The target, an HTH GntR-type domain-containing protein from Actinomycetes: MTMSSVQDEDGRIVAPPSMADLATQALRAMILSGELPPGTRLVEAKLTERLGVSRPPLREALQILAFEGLVVPHPRRGVIVRPLTRHDVYEIVTLREELEAFAVRIGIPVRSPERLQACRDALAAFEQAGRDGDEGVFTQRKYDFHQSIVALAGHERVTEAYRALSLQMQLCMALNRSARRDGESLMQNVERHRELLTIIEGGDPDAVLQALADHGHGSFLDAVVDQLDGGTPDSERWLAERRSR

The starting design, a 64-residue minibinder: MSRLEELEKEFKRLFDEFLEAFDDNYPDDEDDEPEDEEYMEKYEPLFRKIQRILAELRREERRS

A model of the two together, with the target as the first chain:
């Protein structure tokens, strides 16, 4: 289990991931794939057996995930995957859309070759995840790609705000593993995102804004919100209006 | 030690204590929720402290 440090071609020391890091990555993937849905109780004995780790690294992973907001303590069930309400979805989606729109208005046309290349790299990683078929990694890489689009703005405060919402949005997606459009394969979903990058490279912010609006429209919200409670007058009006589009 | 580092350390300590207390009293194979009286005596104080620390952590992150 102990691994020594190694050096890359430039002499930089590269440390291997810890057991806690590996457990964190595995649990995050299970949560984001929907294998551990929002509201699910996280039972330590089952997770240690399933992941092949002892309790100390598992507990460290749970602390990291709790700090990230993916899991929460529950007064009667120990630690659970963060539950979501219909009002939460309303707040997450509306704010995310505004942050994306803001980033596009100031970042398109892209003048930084480095930022555009980062966007291409994120799409390539997303494509690879689609080929591998791991739905948790796929979901994470998809949101990494969306994060890279927001990063085109070169605006650190928007990027940080969007990143905070990205984990919550990924939880929304985990409620319905078929939140991809009906009958859409992983690679068809990747292709829709490749089309979005092509539009971004075209350099017209209005075209990108329209593509993002079309990209976010669809059955994802219907499938997610039908499973949730906790609506408010604001969330219900918004959901009704969105469904009529 | 910064305020944020103090809060993170306290969070980790309380979270670990909560997990240990829960595991000791509700074996992993039990899916039933704890009874309310036992909850009030053992878990609610830890849960409330964790909620307070998380709220303070989020406030301190915004200030940094």
């Amino acid at each position: 289990m102990t691994m020594s440090s190694v050096q890359d071609e430039d002499g930089r020391i590269v440390a291997p991931p810890s057991m806690a890091d590996l457990a964190t990555q595995a649990l995050r993937a299970m949560i984001l794939s929907g294998e551990l849905p929002p509201g699910t109780r996280l039972v330590e004995a089952k997770l240690t057996e399933r992941l092949g780790v002892s309790r100390p690294p598992l507990r460290e992973a749970l602390q990291i995930l709790a700090f990230e907001g993916l899991v929460v303590p529950h007064p009667r069930r120990g630690v659970i995957v963060r539950p979501l309400t219909r009002h939460d979805v309303y707040e997450i989606v509306t704010l995310r859309e505004e942050l994306e729109a803001f980033a596009v208005r100031i970042g398109i046309p892209v003048r930084s070759p480095e930022r555009l290349q980062a966007c291409r790299d994120a799409l390539a990683a997303f494509e690879q995840a689609g080929r591998d078929g791991d739905e948790g990694v796929f979901t994470q890489r998809k949101y990494d790609f969306h994060q890279s689009i927001v990063a085109l703005a070169g605006h650190e405060r928007v990027t940080e705000a969007y990143r905070a919402l990205s984990l919550q949005m990924q939880l929304c997606m985990a409620l319905n593993r078929s939140a991809r459009r009906d009958g859409e394969s992983l690679m068809q979903n990747v292709e829709r995102h490749r089309e979005l990058l092509t539009i971004i490279e075209g350099g017209d912010p209005d075209a990108v804004l329209q593509a993002l609006a079309d990209h976010g429209h669809g059955s994802f919200l219907d499938a997610v919100v039908d499973q949730l409670d906790g609506g408010t007058p604001d969330s219900e009006r918004w959901l009704a209006e969105r469904r009529s589009r | 030690m910064s305020r944020l580092e103090e809060l993170e350390k306290e969070f980790k300590r309380l979270f670990d204590e909560f997990l240990e207390a829960f595991d000791d009293n509700y074996p992993d194979d039990e899916d039933d929720e704890p009874e309310d009286e036992e909850y009030m005596e053992k878990y609610e104080p830890l849960f409330r402290k964790i909620q307070r620390i998380l709220a303070e952590l989020r406030r301190e992150e915004r200030r940094s």

The site on the target combined a largely nonpolar helical patch (Leu62, Gln63, Ala66, Phe67) with a stretch from Pro73 to Val79, bordered by Arg41, Lys46, Arg55 and Arg59. The binder met it with two helices joined by an acidic loop. All structures and effects on binding described here were computed, and none was measured in a laboratory.

The first trial made Asp23→Ala + Asp36→Glu + Phe47→Met. Asp23, in the first helix, paired with target Arg55 but lay near the like-charged Glu44. Asp36, in the loop, paired with target Arg76, and Phe47, in the second helix, covered target Pro73, His74 and Pro75. Predicted binding stayed put, and the starting design remained the current lead. Glu36 and Met47 kept their predecessors' partners, while Ala23 shed an attraction and a repulsion that may have offset each other.

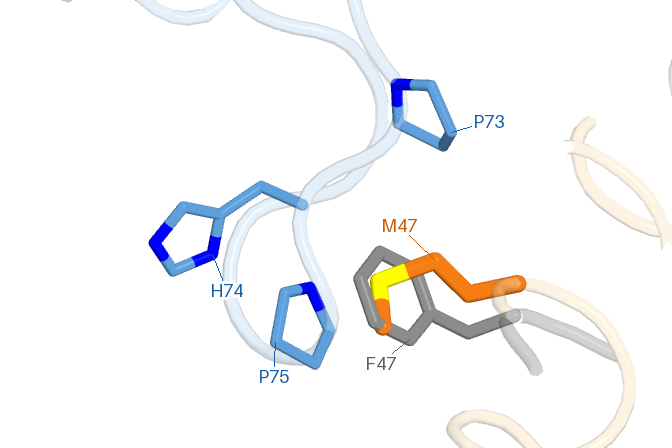
Phe47→Met beside target Pro73, His74 and Pro75, with the old side chain in gray, the new one in orange and the target's residues in blue. These views use one predicted model apiece and draw its polar contacts as dashes; some don't hold up in repeat predictions, and the text doesn't count them.

Phe22→Val came next, in the first helix, where the ring lay against target Arg41, Arg77 and Gly78. The mutation was modelled as binding-neutral and was not kept. Valine reached only Gly78, but binder Tyr26 moved against Arg77, perhaps compensating.

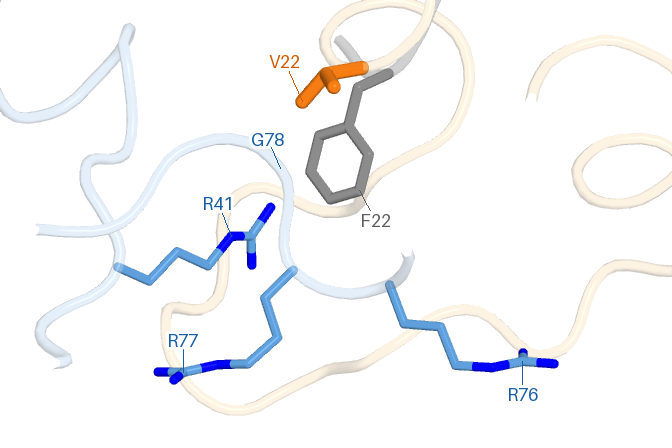
Phe22→Val with target Arg41, Arg76, Arg77 and Gly78.

Glu35→Leu altered a loop residue with no lasting partner. Binding was expected to be no different, and the lead stood. Leucine merely grazed target Pro75 and Arg76, probably burying too little surface to matter.

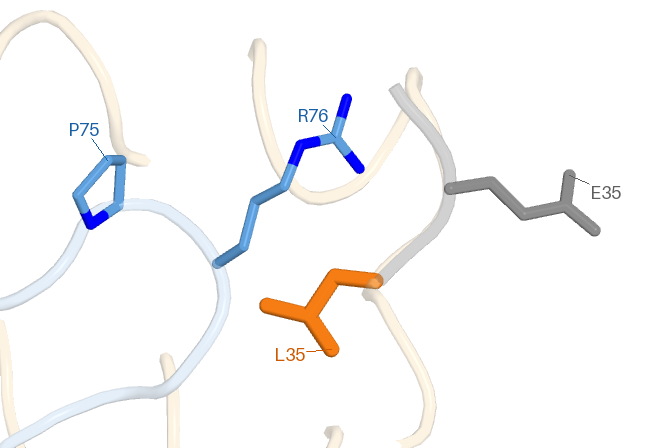
Glu35→Leu near target Pro75 and Arg76.

The following trial combined Lys12→Leu + Tyr43→Phe + Ile50→Thr. Lys12, in the first helix, rested on target Gln63. In the second helix, Tyr43 had no regular partner and Ile50 brushed target Pro73. The prediction was unfavorable, and the set was dropped. The binder could no longer be placed reliably, so no contacts explained the loss or singled out a mutation.

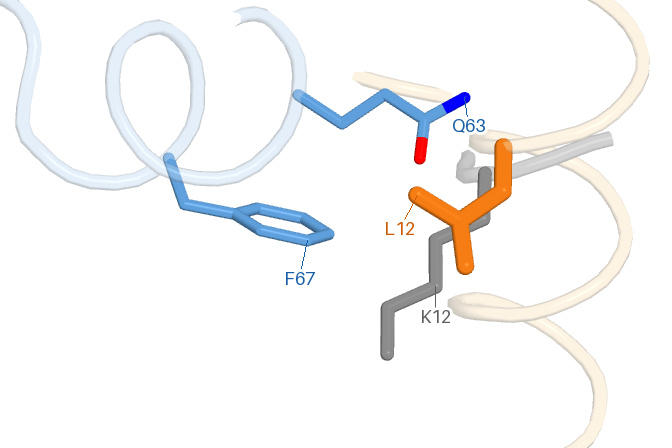
Lys12→Leu with target Gln63 and Phe67.

In Phe11→Tyr + Ala21→Leu + Phe47→Tyr, the first-helix residue Phe11 had skimmed target Gln63, Ala66 and Phe67, Ala21 had no steady partner, and Phe47 had covered Pro73 to Pro75. This variant was predicted to bind more tightly and became the current lead. Tyr11 settled against Gln63 and Phe67 and hydrogen-bonded to their backbone, Tyr47 preserved the ring's contacts, and Leu21 stayed out of the interface. A hydroxyl anchoring a loosely held ring was a plausible explanation, though no mutation was tested alone.

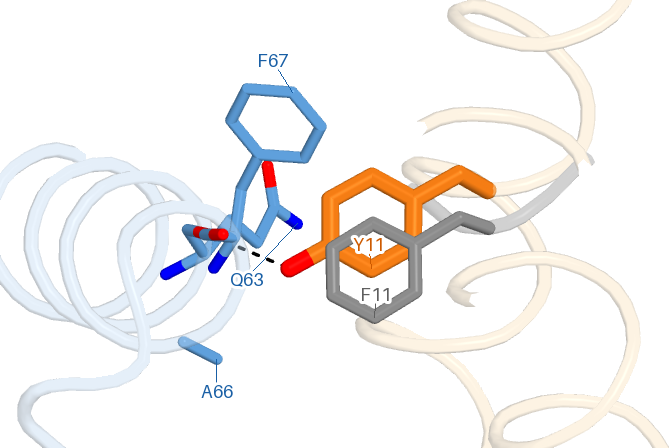
Phe11→Tyr with target Gln63, Ala66 and Phe67.

Glu33→Leu replaced a loop residue lying along target Arg76. Computed binding held level, leaving the lead unchanged. Leu33 kept that contact and added backbone hydrogen bonding, while binder Asp32 formed a salt bridge to the arginine. The acidic loop apparently had several equivalent ways to hold it.

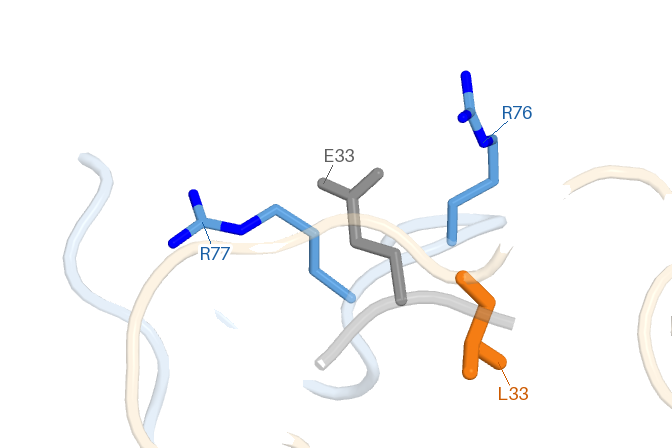
Glu33→Leu with target Arg76 and Arg77.

Tyr11→Phe + Glu20→Pro + Glu61→Gly involved Tyr11's hydrogen bonds to the target backbone, Glu20's salt bridge to target Arg59 and Glu61's contact with target Phe67. The combination was predicted to hinder binding and was set aside. All those interactions vanished, although Phe11 still lay against the helical patch. Proline and glycine also tend to destabilize helices, so several causes were possible.

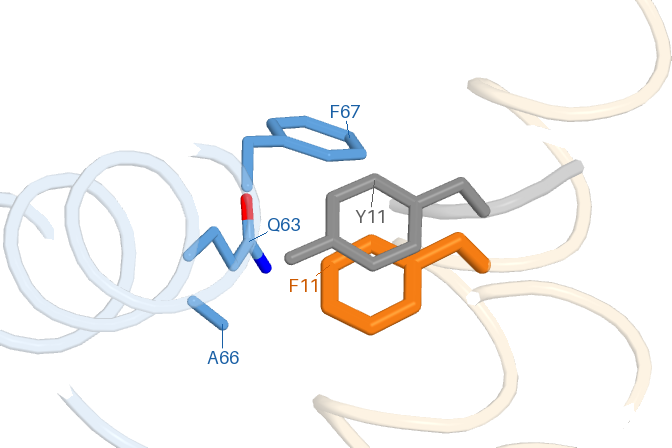
Tyr11→Phe with target Gln63, Ala66 and Phe67.

Ile50→Val removed a single carbon from the residue that brushed target Pro73. Binding was expected to be much tighter, and this design became the current lead. Valine sat properly against Pro73, binder Phe18 reached target Val79, and Asp36 paired with Arg76. The shorter side chain may have let the surfaces seat better, although these modest shifts hardly accounted for so large a gain.

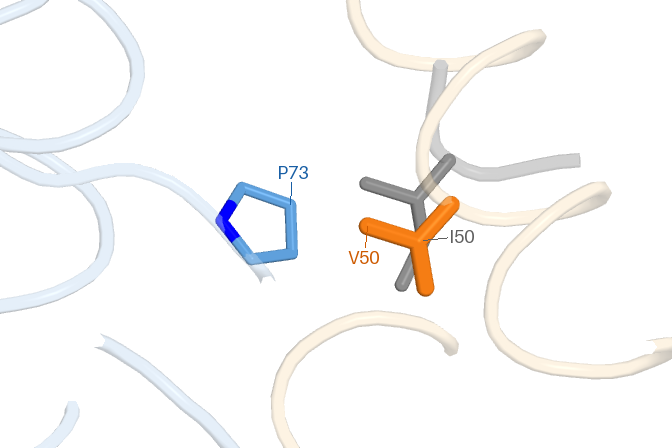
Ile50→Val beside target Pro73.

Next came Phe18→Val + Glu30→Gln + Arg58→Trp. Phe18, in the first helix, spanned target Pro73, Gly78 and Val79. Glu30, in the loop, paired with target Lys46 and hydrogen-bonded through its backbone to Arg41. Arg58, in the second helix, bonded to the backbone of target Ala66 and Phe67. The modelled effect was unfavorable, and the lead was retained. Val18 reached only Pro73, Gln30 lost its polar interactions, and Trp58 lost the bond to Ala66. Thinner nonpolar coverage and weaker anchoring could both have contributed.

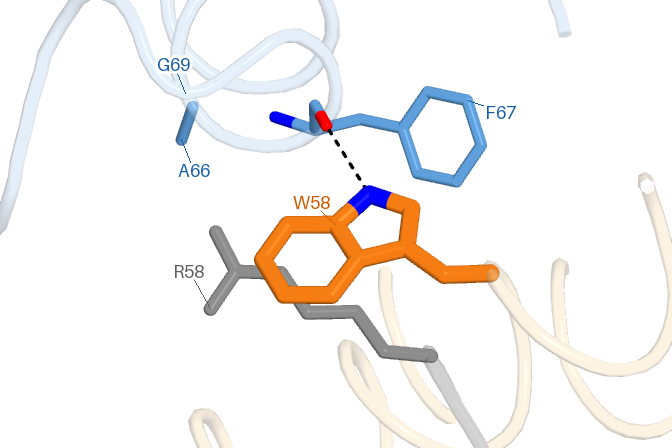
Arg58→Trp with target Ala66, Phe67 and Gly69.

Phe22→Val was then tried in the current lead, where the ring leaned on target Arg76, Arg77 and Gly78. The variant was predicted to bind more tightly and took over as lead. Valine again touched only Gly78, but binder Tyr43 now met target Pro75 and hydrogen-bonded to the His74 backbone, while Glu33 paired with Arg76. Removing bulk probably allowed a rearrangement that the starting sequence had not supported, a reminder that a mutation's value depends on its background.

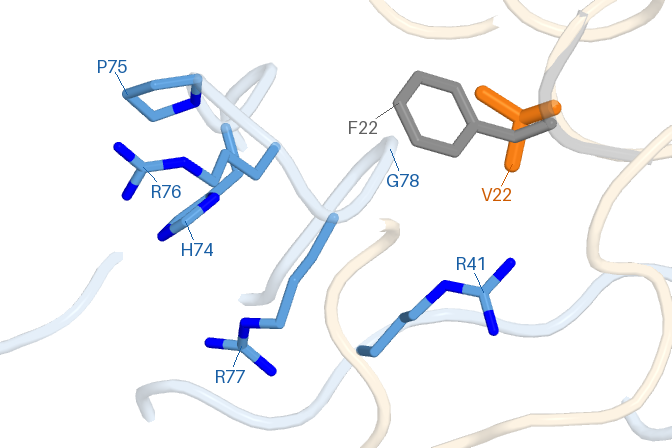
Phe22→Val with target Arg41 and His74 through Gly78.

Glu20→Asp + Glu30→Ala + Tyr47→Glu changed the partners of target Arg59, Lys46 and the Pro73 to Pro75 stretch, respectively. Predicted binding went down, and the set was discarded. Asp20 kept its salt bridge, Ala30 lost the one to Lys46, and Glu47 no longer reached Pro73. A carboxylate seemed a poor substitute for a ring against prolines, though its share of the loss was not isolated.

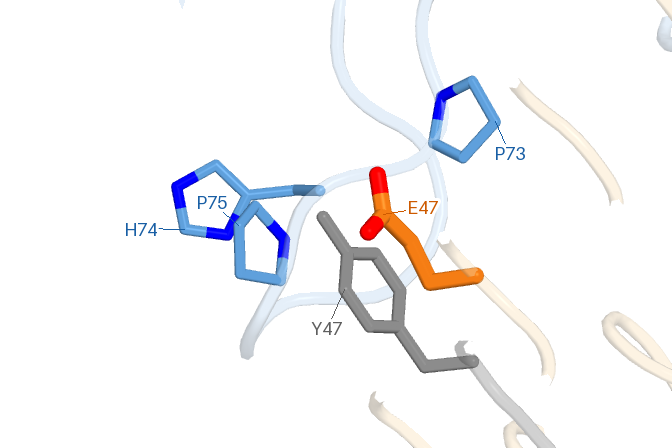
Tyr47→Glu with target Pro73, His74 and Pro75.

In Glu8→Gln + Glu30→Trp + Arg58→Phe, Glu8 had no stable partner, Glu30 paired with target Lys46, and Arg58 bonded to the backbone of target Ala66 and Phe67. The mutations were computed to hinder binding and were not adopted. Gln8 remained free, Trp30 lay against target Arg77 instead, and Phe58 only grazed Phe67. Unable to donate side-chain hydrogen bonds, phenylalanine may have left that end of the binder less secure.

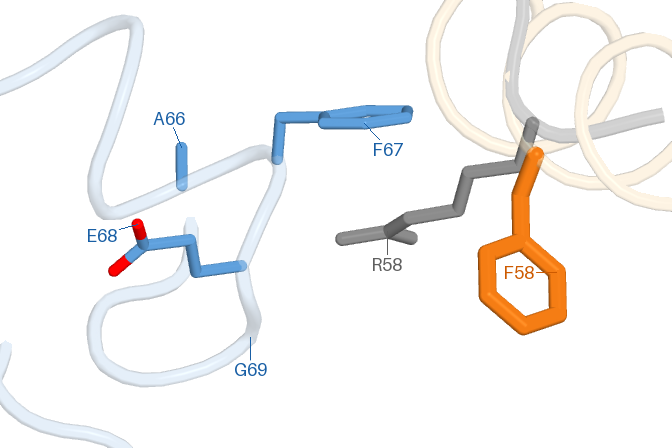
Arg58→Phe with target Ala66, Phe67, Glu68 and Gly69.

Glu30→Pro changed the loop partner of target Lys46 on its own. Binding was expected to be no different, so the lead stood. Proline gave up the salt bridge and just skimmed target Arg41 and Arg77. That ion pair therefore looked dispensable, pointing suspicion at the accompanying mutations in earlier trials that had replaced Glu30.

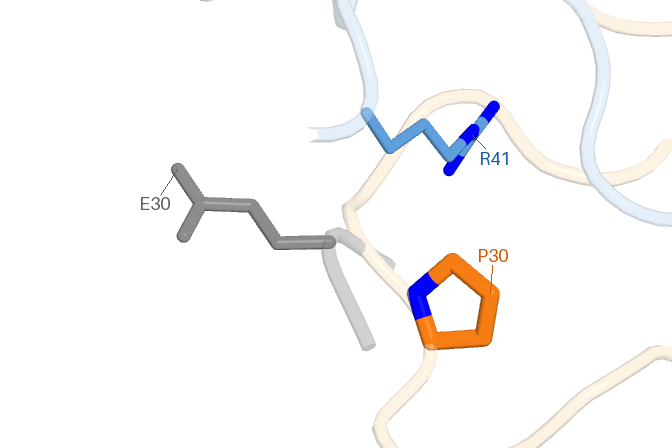
Glu30→Pro near target Arg41, with the old binder laid onto the new pose.

Tyr47→Val replaced the ring covering target Pro73, His74 and Pro75. The prediction was unfavorable, and tyrosine stayed. Valine made only glancing contact with that stretch. Since phenylalanine, methionine and tyrosine had all spanned it, the position appeared to need reach as well as nonpolar surface.

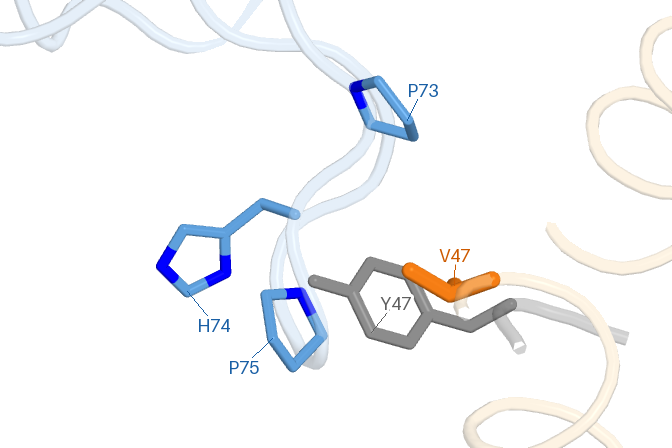
Tyr47→Val with target Pro73, His74 and Pro75.

Another trial made Asp16→Asn + Tyr26→Ile + Tyr43→Ile. Asp16 hydrogen-bonded to target Gln63, and the backbone of Tyr26 to target Arg41. Tyr43 lay against target Pro75, Arg76 and Gly78, bonding to the backbone of His74 and Gly78. The variant was modelled to bind much like the current lead, which was kept. Asn16 preserved its bond, Ile26 met Arg76 and Arg77, and Ile43 retained only Pro75. New backbone bonds, from binder Pro27 to Arg41 and Tyr39 to Pro75, may have compensated, suggesting that Tyr43 was replaceable.

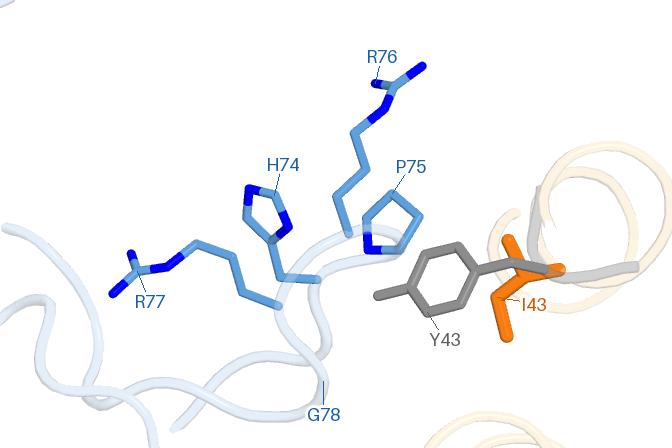
Tyr43→Ile with target His74 through Gly78.

Phe15→Leu altered the first-helix residue nestled among target Leu62, Gln63, Ala66 and Val79. Predicted binding fell sharply, and the mutation was rejected. No dependable arrangement of the complex emerged. Leucine, though also hydrophobic, presumably could not fill the space occupied by the broad, flat ring.

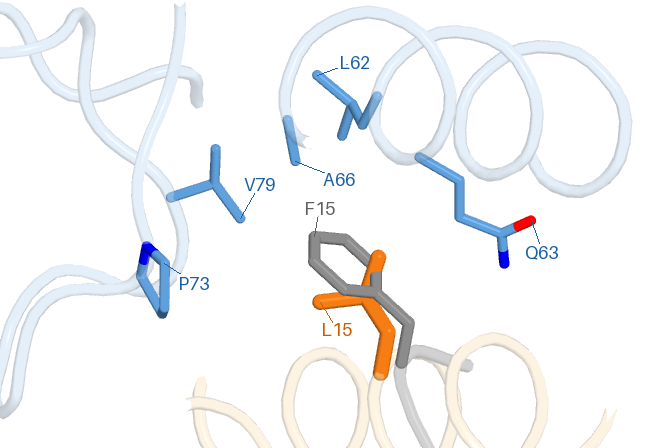
Phe15→Leu with target Leu62, Gln63, Ala66, Pro73 and Val79.

The best design overall carried Phe11→Tyr + Ala21→Leu + Phe22→Val + Phe47→Tyr + Ile50→Val. It had a confidently modelled interface and was predicted to bind far better than the starting design.

Its sequence: MSRLEELEKEYKRLFDEFLELVDDNYPDDEDDEPEDEEYMEKYEPLYRKVQRILAELRREERRS

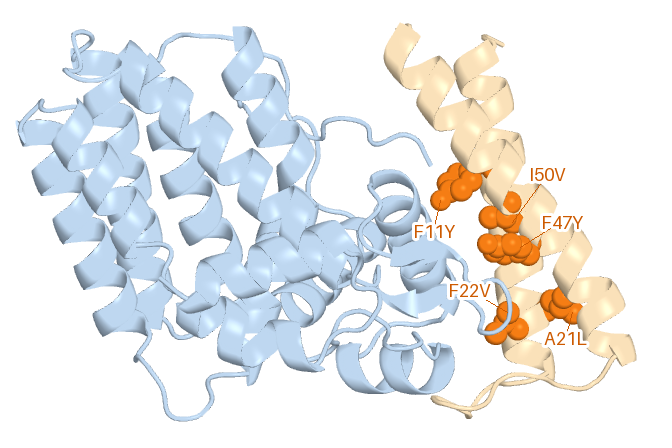
The whole final complex, with the target in pale blue, the binder in pale orange and the side chains that differ from the start as orange spheres.

For this target, the predictions favored a closely fitted nonpolar center. The clearest needs were phenylalanine at binder position 15, against target Leu62, Ala66 and Val79, and a large, uncharged side chain such as tyrosine at 47, across target Pro73 to Pro75. Smaller side chains suited other positions: valine at 50 beside target Pro73 and, once the other retained mutations were present, valine at 22 beside target Gly78. Evidence from combined mutations also supported keeping Phe18 in the center, Tyr11 and Arg58 as hydrogen-bond donors to the target backbone, and an acid at 20 facing target Arg59.

The binder's loop was more forgiving, with mutations at 30, 33 and 35 that neither helped nor harmed predicted binding. The changes to avoid were shrinking positions 15 or 47 and, less certainly, placing an acid at 47, an aromatic ring at 58, or proline and glycine within the helices.